The starting design was an antibody Fv directed against an AlpA family phage regulatory protein from Vibrio. Its heavy chain (HC) and light chain (LC) are each numbered sequentially, not by an antibody scheme. All structures and binding outcomes described here were predicted computationally, and none was measured experimentally.

Target sequence: MTDKNSKNTSLKHLPRTNPLLIRRKEIIELFGRSGSFVDSFIKKQEDFPKQVSYGCYSRKEVEEWLKNKGFL

Starting design: VH: QVQLQQSGAEVKKPGESLKISCEASGYNSKVSQFGWVRQMPGKGLEWMGIISLDLDLSRYSPPFQGQVTITADRSITTAYLEWSSLKASDTAMYYCARGLFDRGGVILDPWGQGTLVTVSS VL: DIQMTQSPDSLAVSLGERATINCESSQTLLSSRVGKSLLAWYQQKPGQPPKLLISWASTRASGVPDRFSGSGSGTSFTLTISSLQAEDVAVYYCQQYRKVPYTFGQGTRLEIK

Modelled complex:
Amino acid sequence: MTDKNSKNTSLKHLPRTNPLLIRRKEIIELFGRSGSFVDSFIKKQEDFPKQVSYGCYSRKEVEEWLKNKGFL
Amino acid sequence: QVQLQQSGAEVKKPGESLKISCEASGYNSKVSQFGWVRQMPGKGLEWMGIISLDLDLSRYSPPFQGQVTITADRSITTAYLEWSSLKASDTAMYYCARGLFDRGGVILDPWGQGTLVTVSS
Amino acid sequence: DIQMTQSPDSLAVSLGERATINCESSQTLLSSRVGKSLLAWYQQKPGQPPKLLISWASTRASGVPDRFSGSGSGTSFTLTISSLQAEDVAVYYCQQYRKVPYTFGQGTRLEIK
Repeated sequence: MTDKNSKNTSLKHLPRTNPLLIRRKEIIELFGRSGSFVDSFIKKQEDFPKQVSYGCYSRKEVEEWLKNKGFL
Repeated sequence: QVQLQQSGAEVKKPGESLKISCEASGYNSKVSQFGWVRQMPGKGLEWMGIISLDLDLSRYSPPFQGQVTITADRSITTAYLEWSSLKASDTAMYYCARGLFDRGGVILDPWGQGTLVTVSS
Repeated sequence: DIQMTQSPDSLAVSLGERATINCESSQTLLSSRVGKSLLAWYQQKPGQPPKLLISWASTRASGVPDRFSGSGSGTSFTLTISSLQAEDVAVYYCQQYRKVPYTFGQGTRLEIK
């Protein structure tokens, strides 16, 4: 059994590809769920960082948000 | 119009295991997060942790990390709080509550009626 | 972790008078994204579970009487009951929800004088 158990308490470590920006695809991979699921989840989060351009976010803001919510 | 119903009071001995439950019901009862709060006799509220059903992830306050397990069954919209080995110091009232996304973070509303857990030799 | 400290620990106020409860956080609760502080107030009447009164430091929850108001920003917050009623006898808790763990204050016991 190689999948994550429901008892996992944190997300995977963020990849270090771009120190300033994080793309929607990378965010989806961190959650380990489908793109449509992650998009829907993020839309429910009123305080989630705004996109700086289509599909692209401030890495600092996203990481800070994840830490504040206990996902990191 | 969400209602949370917790399992009944428990009287246990040290070393025993226990799993208490919190079931959400009611018309249009959308619950995506459950929080657990401890209130020791005569004491205040202590935030224990929260589970996100959408992500299937639990997050704990440090004193409770590794001391309890928060799980859920999405098919019946029920959260659980579990001890593998109870201590006398676990004697307390345990509340569950719905975590609200659309209030700018995770606020607890409504709350269950509480489950009194008594652990004594 | 963010520590939450309430004052006073207890107070007695005459019916119809103003009650004031303070809450301080060890770190700012201001969310730059929404421009509001991530602080809630809860009421716990004797023998009952807690009930949400206020979110975002100042927004009353549905069904909460107008006599309850919250104010403050950053690290210092106040819950005010403008005209105390008998049914307001309770312990009041502030809670920060900016950072996990979402810590509560120690509570303030309010009684009728």

In the starting model, CDR-H2 lay against the target's Phe31, Phe37, Phe41 and Phe71, while CDR-H3 reached target Phe41 and Gln45. CDR-L1 rested on the target loop around Asp47, and CDR-L3 met target Asn68 to Gly70. Each mutant was compared with the template, meaning the best design up to that point.

## HC Leu55Lys and LC Tyr102Pro

HC Leu55 packed against target Phe31, Phe37, Phe41 and Phe71, whereas LC Tyr102 only grazed target Asn68 and Lys69. Carrying Leu55Lys and Tyr102Pro, the Fv was predicted to be a much weaker binder than the template. No reliable pose emerged. A charge among aromatic rings was probably costly, although proline may also have distorted CDR-L3.

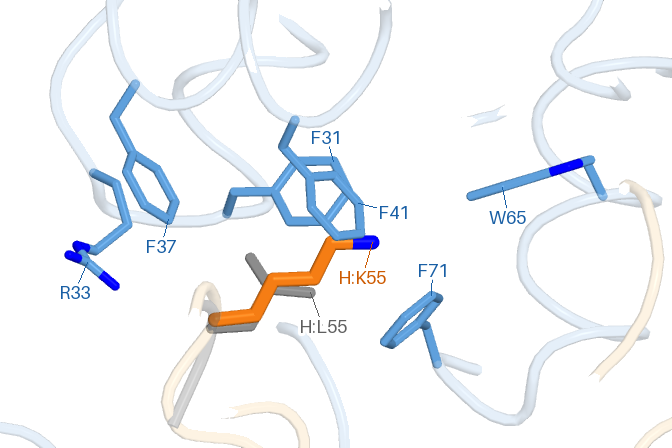
HC Leu55Lys, laid onto the template pose near target Phe31, Phe37, Phe41 and Phe71, with the old side chain gray, the new one orange and target residues blue. In every panel, a dashed line is a polar contact in that particular model; the text goes by what most predictions agree on, which may be fewer bonds.

## HC Asp54Glu and LC Val34Thr

HC Asp54 made a salt bridge with target Lys44 and a backbone hydrogen bond to target Arg33, and packed against target Phe37. LC Val34 brushed target Glu46. After Asp54Glu and Val34Thr, predicted binding remained comparable. Glu54 kept only the Phe37 contact and Thr34 had no steady partner, suggesting that the lost polar interactions contributed little. The template was retained.

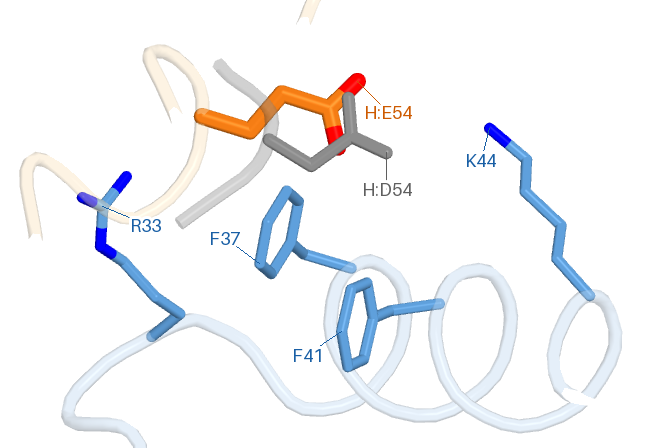
HC Asp54Glu beside target Arg33, Phe37, Phe41 and Lys44.

## LC Lys99Arg

LC Lys99, in CDR-L3, lay against target Asn68. With Lys99Arg, computed binding came out about equal to that of the template, which was kept. Arginine added a hydrogen bond to Asn68 and a salt bridge with target Glu64, but these may have merely repaid the cost of displacing water.

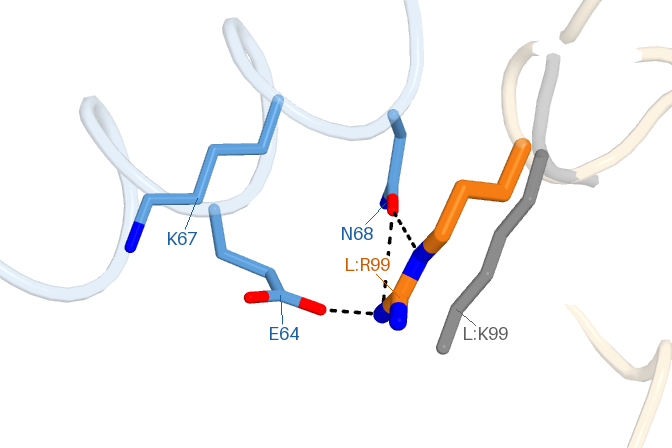
LC Lys99Arg with target Glu64, Lys67 and Asn68.

## HC Leu55Tyr

This mutation placed an aromatic ring where HC Leu55 met the target's phenylalanine cluster. Leu55Tyr was predicted to weaken binding, and the complex could not be modelled with confidence. Tyrosine was perhaps too bulky, or its hydroxyl too polar, for the space that leucine filled.

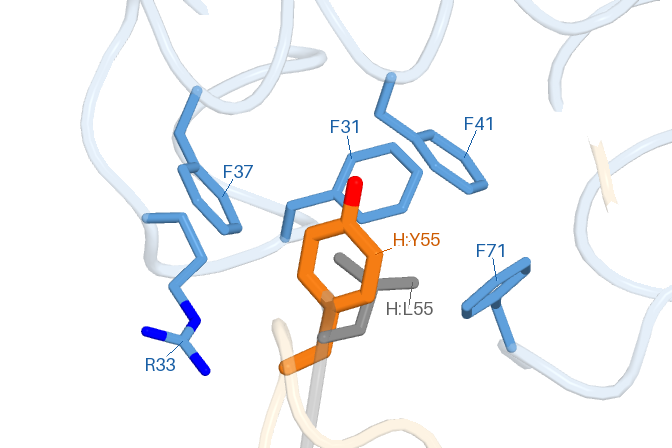
HC Leu55Tyr among target Phe31, Phe37, Phe41 and Phe71.

## HC Leu55Glu and HC Asp56Ser

Leu55Glu put an acid at the same site, and Asp56Ser changed a neighbour with no steady target contact. Their joint effect was a reduction in predicted binding, without a dependable pose. The mutations were not separated, but the results with lysine, tyrosine and glutamate all fitted a preference for a nonpolar side chain at HC position 55.

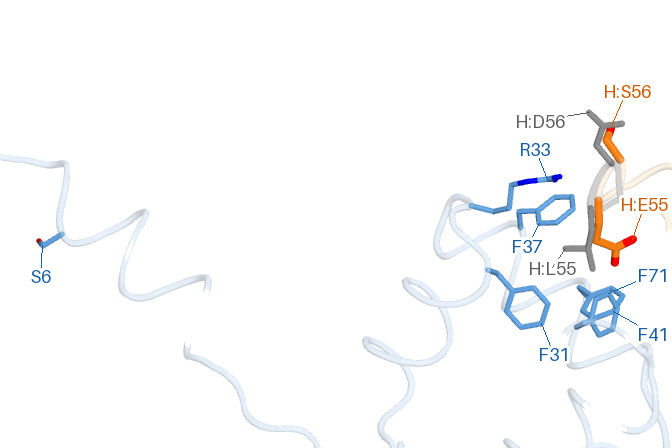
HC Leu55Glu and Asp56Ser near target Phe31, Arg33, Phe37, Phe41 and Phe71.

## HC Asp56Thr

HC Asp56, which lacked a consistent target partner, was next changed alone. Carrying Asp56Thr, the Fv was expected to bind more weakly, and its placement was uncertain. Direct contacts did not explain this. Aspartate may have shaped the CDR-H2 turn or complemented the charge of nearby target Arg33.

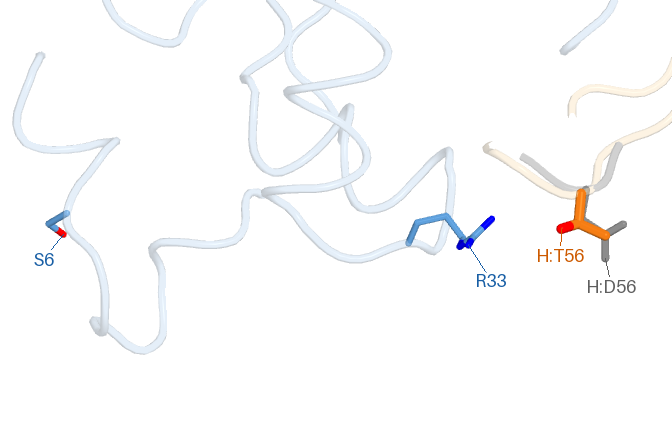
HC Asp56Thr near target Ser6 and Arg33.

## LC Tyr102Ser

LC Tyr102 touched target Asn68 and Lys69 only lightly. After Tyr102Ser, modelled binding stayed much the same, and the template stood. Serine made no steady contact, and LC Arg33 ceased to pack against target Asp47. The tyrosine ring appeared dispensable.

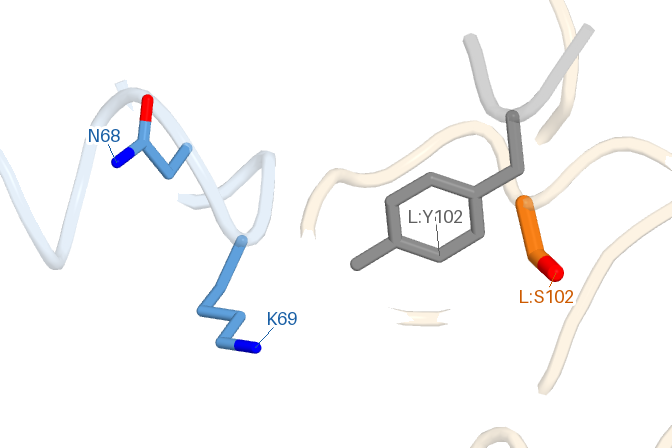
LC Tyr102Ser beside target Asn68 and Lys69.

## LC Arg33Lys

LC Arg33, in CDR-L1, lay along target Asp47, Pro49 and Lys50. With Arg33Lys, predicted binding came out weaker, and no convincing pose was found. Since the charge was conserved, arginine's reach or its flat guanidinium group probably mattered.

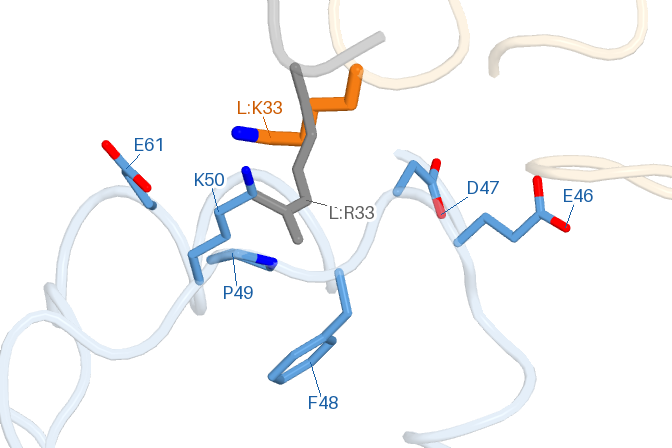
LC Arg33Lys near target Asp47, Pro49, Lys50 and Glu61.

## HC Gln33Glu and LC Val100Thr

HC Gln33 had no steady target contact. LC Val100 formed a backbone-to-backbone hydrogen bond with target Asn68 and packed against target Lys69 and Gly70. Together, Gln33Glu and Val100Thr were predicted to strengthen binding, and this mutant became the template.

Thr100 preserved valine's contacts and added hydrogen bonds to the backbone of target Asn68 and Gly70, while Glu33 just reached target Phe41. Threonine resembles valine in shape but carries a hydroxyl, which plausibly suited the exposed backbone at the end of this target helix. Neither mutation was tested alone, however.

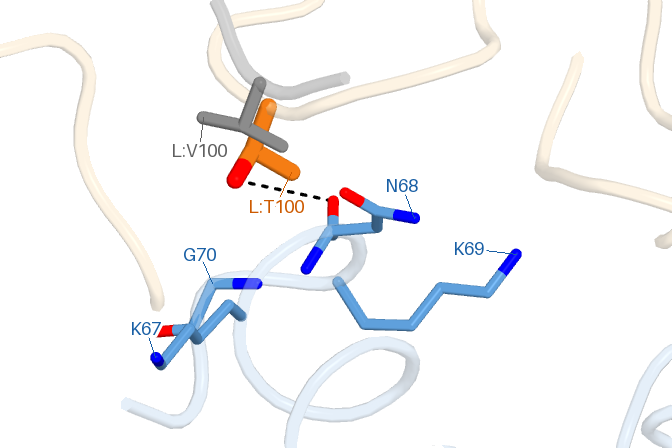
LC Val100Thr against target Asn68, Lys69 and Gly70.

## HC Arg59Lys, HC Gly104Asp and LC Thr100Ile

HC Arg59 hydrogen-bonded to the backbone of target Lys69 and packed against target Gly70 and Phe71. The backbone of HC Gly104 also bonded to Lys69, and LC Thr100 held target Asn68 to Gly70. The combined effect of Arg59Lys, Gly104Asp and Thr100Ile was a large fall in predicted binding, with no credible pose. Losing the guanidinium, crowding the glycine site or removing the hydroxyl could each have disrupted the hold on this segment.

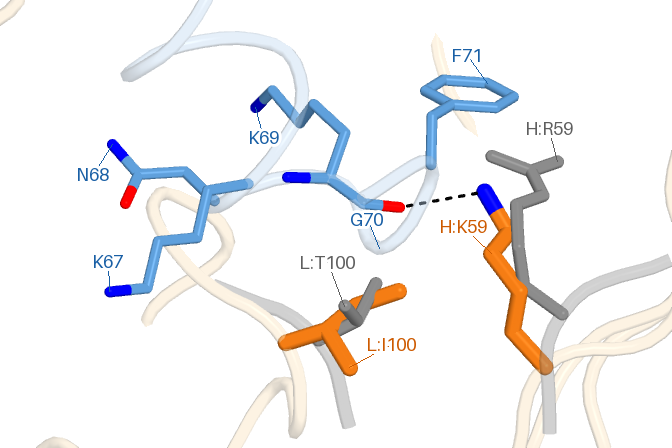
LC Thr100Ile and HC Arg59Lys around target Asn68, Lys69, Gly70 and Phe71.

## LC Arg33Tyr and LC Tyr102Gln

In this template, LC Arg33 packed against target Asp47 and Pro49, hydrogen-bonded to the Asp47 backbone and formed a salt bridge with target Glu61. LC Tyr102 remained marginal, beside target Asn68 and Lys69. Carrying Arg33Tyr and Tyr102Gln, the Fv was predicted to be a weaker binder.

Tyr33 kept the packing but neither polar interaction, and Gln102 had no steady contact. LC Thr100 switched a hydrogen bond from target Gly70 to Lys69, and HC Asp54 gained one to target Arg33. Because serine had been tolerated at LC position 102 and lysine disfavoured at 33, loss of the arginine was the likelier cause.

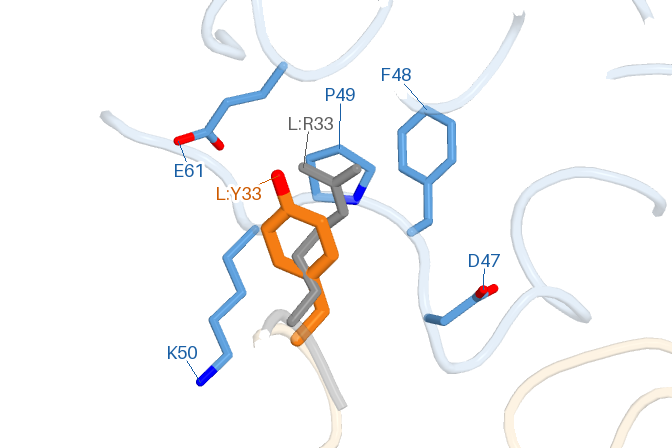
LC Arg33Tyr near target Asp47, Pro49 and Glu61, with the template laid onto the mutant's pose.

## LC Lys36Gly

LC Lys36, in CDR-L1, made no steady contact with the target. After Lys36Gly, predicted binding improved, and the mutation was carried forward. Glycine made no contact either, although HC Asp54 recovered its backbone hydrogen bond to target Arg33. The benefit was presumably indirect, perhaps through a loop conformation more accessible to glycine.

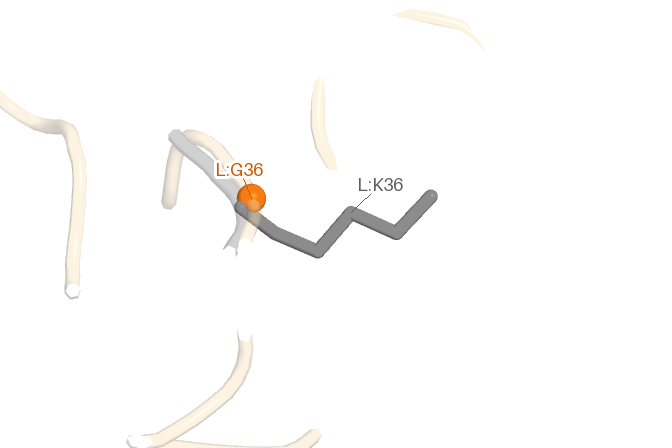
LC Lys36Gly, with no target residue close enough to be drawn.

## HC Asp56Gln

HC Asp56 now lightly touched target Arg33. With Asp56Gln, computed binding came out far weaker. Glutamine kept that slight contact, but HC Ser52 lost its packing against target Phe41 and HC Asp54 lost its bond to target Arg33. As with threonine, the result suggested that aspartate helped to position CDR-H2.

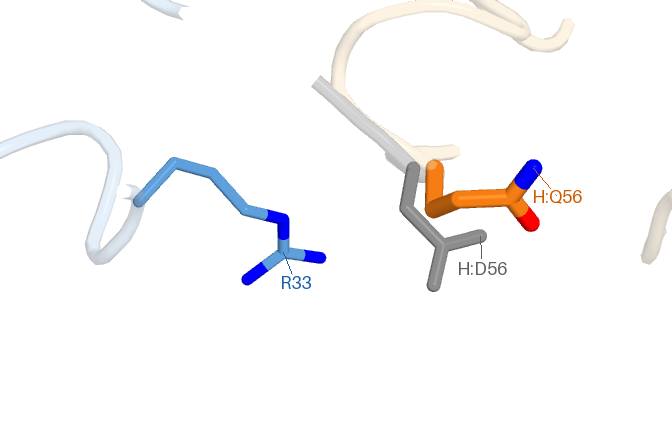
HC Asp56Gln beside target Arg33.

## HC Leu57Tyr and LC Tyr102Trp

HC Leu57 packed against target Phe71, and LC Tyr102 skimmed target Lys69. Leu57Tyr with Tyr102Trp was predicted to weaken binding severely, leaving no trustworthy pose. Both mutations added bulk near the target's C-terminus, and either might have crowded it.

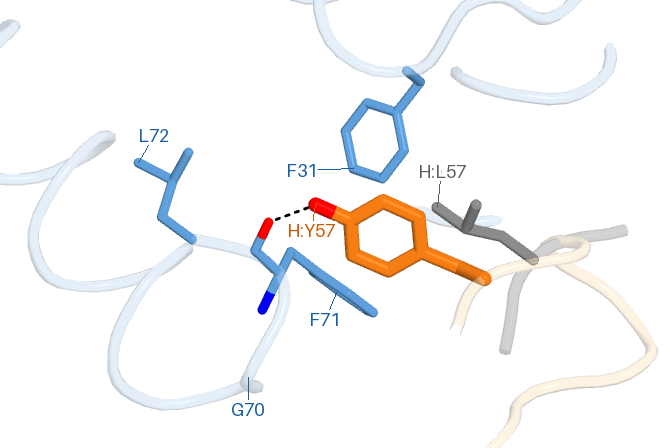
HC Leu57Tyr near target Phe31, Gly70, Phe71 and Leu72.

## HC Ser32Val

HC Ser32, in CDR-H1, made only glancing contact with target Lys44. The effect of Ser32Val was a sharp reduction in predicted binding. Valine touched Lys44 just as lightly, and HC Asp54 gained packing against target Phe37, so the contacts offered no explanation. The loop may have needed a small or polar residue here.

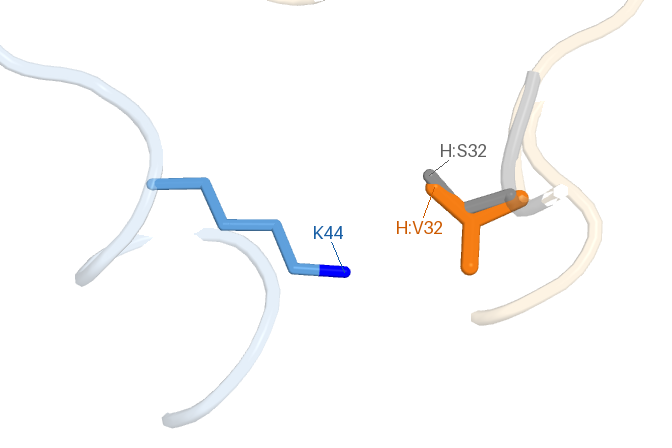
HC Ser32Val near target Lys44, with the template laid onto the mutant's pose.

## HC Asn28Gly, HC Asp54Val and LC Arg98Leu

HC Asn28 had no steady partner, HC Asp54 bonded to target Arg33 and Lys44, and LC Arg98 grazed target Asn68. Carrying Asn28Gly, Asp54Val and Arg98Leu, the Fv was predicted to be a stronger binder, and it became the template.

Val54 gave up the hydrogen bond and salt bridge and packed against target Phe37. Gly28 still lacked a partner, and Leu98 brushed target Asn68 and Lys69. A nonpolar residue may have suited the edge of the aromatic patch, consistent with Glu54 having lost the same bonds at no apparent cost. Credit could not be assigned to any one mutation.

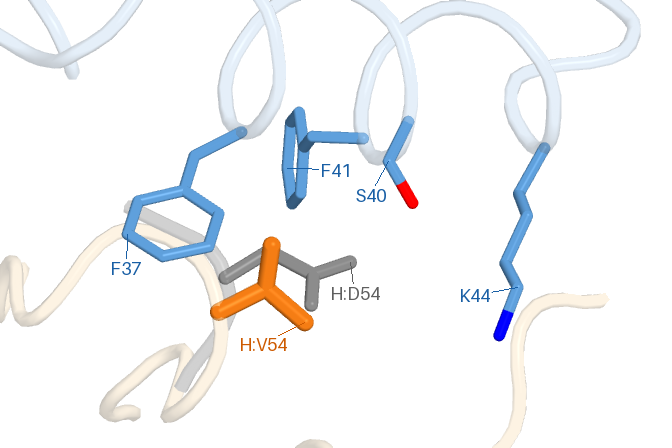
HC Asp54Val with target Phe37, Ser40, Phe41 and Lys44.

## HC Arg103Glu

HC Arg103, in CDR-H3, made a backbone hydrogen bond to target Glu46. After Arg103Glu, predicted binding deteriorated greatly. The Fv adopted a different pose, with Glu103 against target Phe37 and Phe41. Repulsion from the acidic Glu46 and Asp47 of the target may have disfavoured the original arrangement.

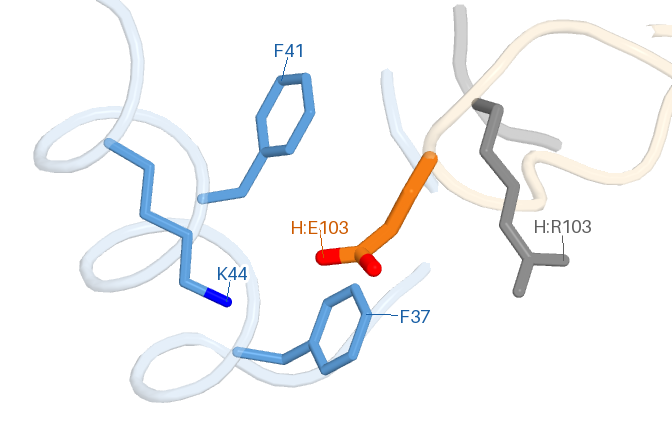
HC Arg103Glu near target Phe37, Phe41 and Lys44, with the template laid onto the mutant's pose.

## HC Phe101Ile

HC Phe101 packed against target Phe41, Lys44 and Gln45. With Phe101Ile, modelled binding came out about equal to that of the template, and the mutation was not adopted. Isoleucine kept the Lys44 and Gln45 contacts but lost Phe41, while LC Thr100 gained packing against target Gly70. An aromatic ring therefore seemed unnecessary here.

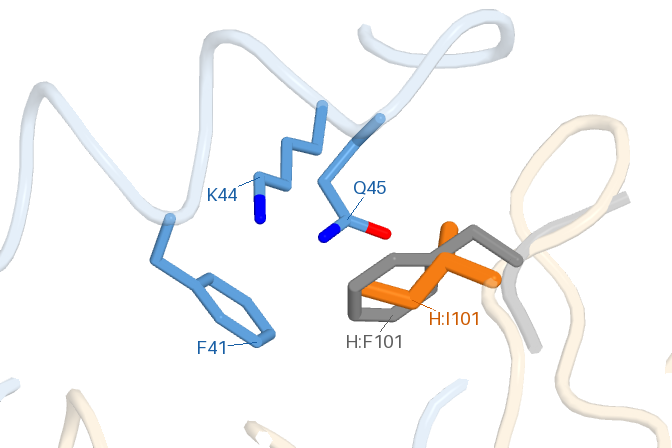
HC Phe101Ile beside target Phe41, Lys44 and Gln45.

## The final design and the target's preferences

The best design carried HC Asn28Gly, Gln33Glu and Asp54Val together with LC Lys36Gly, Arg98Leu and Val100Thr. It was predicted to bind far better than the starting Fv, with a confidently modelled interface.

Final design: VH: QVQLQQSGAEVKKPGESLKISCEASGYGSKVSEFGWVRQMPGKGLEWMGIISLVLDLSRYSPPFQGQVTITADRSITTAYLEWSSLKASDTAMYYCARGLFDRGGVILDPWGQGTLVTVSS VL: DIQMTQSPDSLAVSLGERATINCESSQTLLSSRVGGSLLAWYQQKPGQPPKLLISWASTRASGVPDRFSGSGSGTSFTLTISSLQAEDVAVYYCQQYLKTPYTFGQGTRLEIK

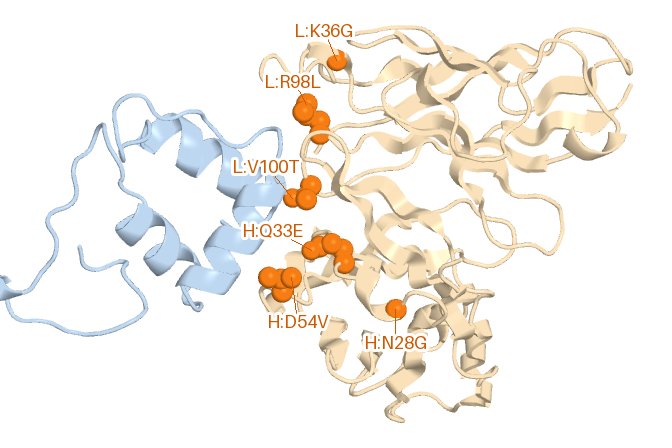
The final complex, with the target pale blue, the Fv pale orange and the side chains that differ from the start shown as orange spheres.

The predictions favoured aliphatic side chains against the target's aromatic patch. HC Leu55 packed against target Phe31, Val38, Phe41 and Phe71, flanked by HC Val54 on target Phe37 and HC Leu57 on target Phe71. HC position 101 accepted phenylalanine or isoleucine.

Around this core, the models favoured specific polar groups. HC Arg59, HC Gly104 and LC Thr100 hydrogen-bonded to the target's Asn68 to Gly70 segment, although their separate contributions were not resolved. Arginine was preferred at LC position 33, facing target Asp47 and Glu61, and at HC position 103, beside target Glu46. HC Asp56, HC Ser32 and LC Gly36 were favoured despite little or no side-chain contact, whereas LC position 99 tolerated arginine and LC position 102 tolerated serine.

The predictions argued against charged or bulky polar residues at HC position 55, replacing HC Asp56 or LC Arg33, valine at HC position 32 and an acid at HC position 103. Less certainly, they also discouraged added bulk near the target's C-terminus.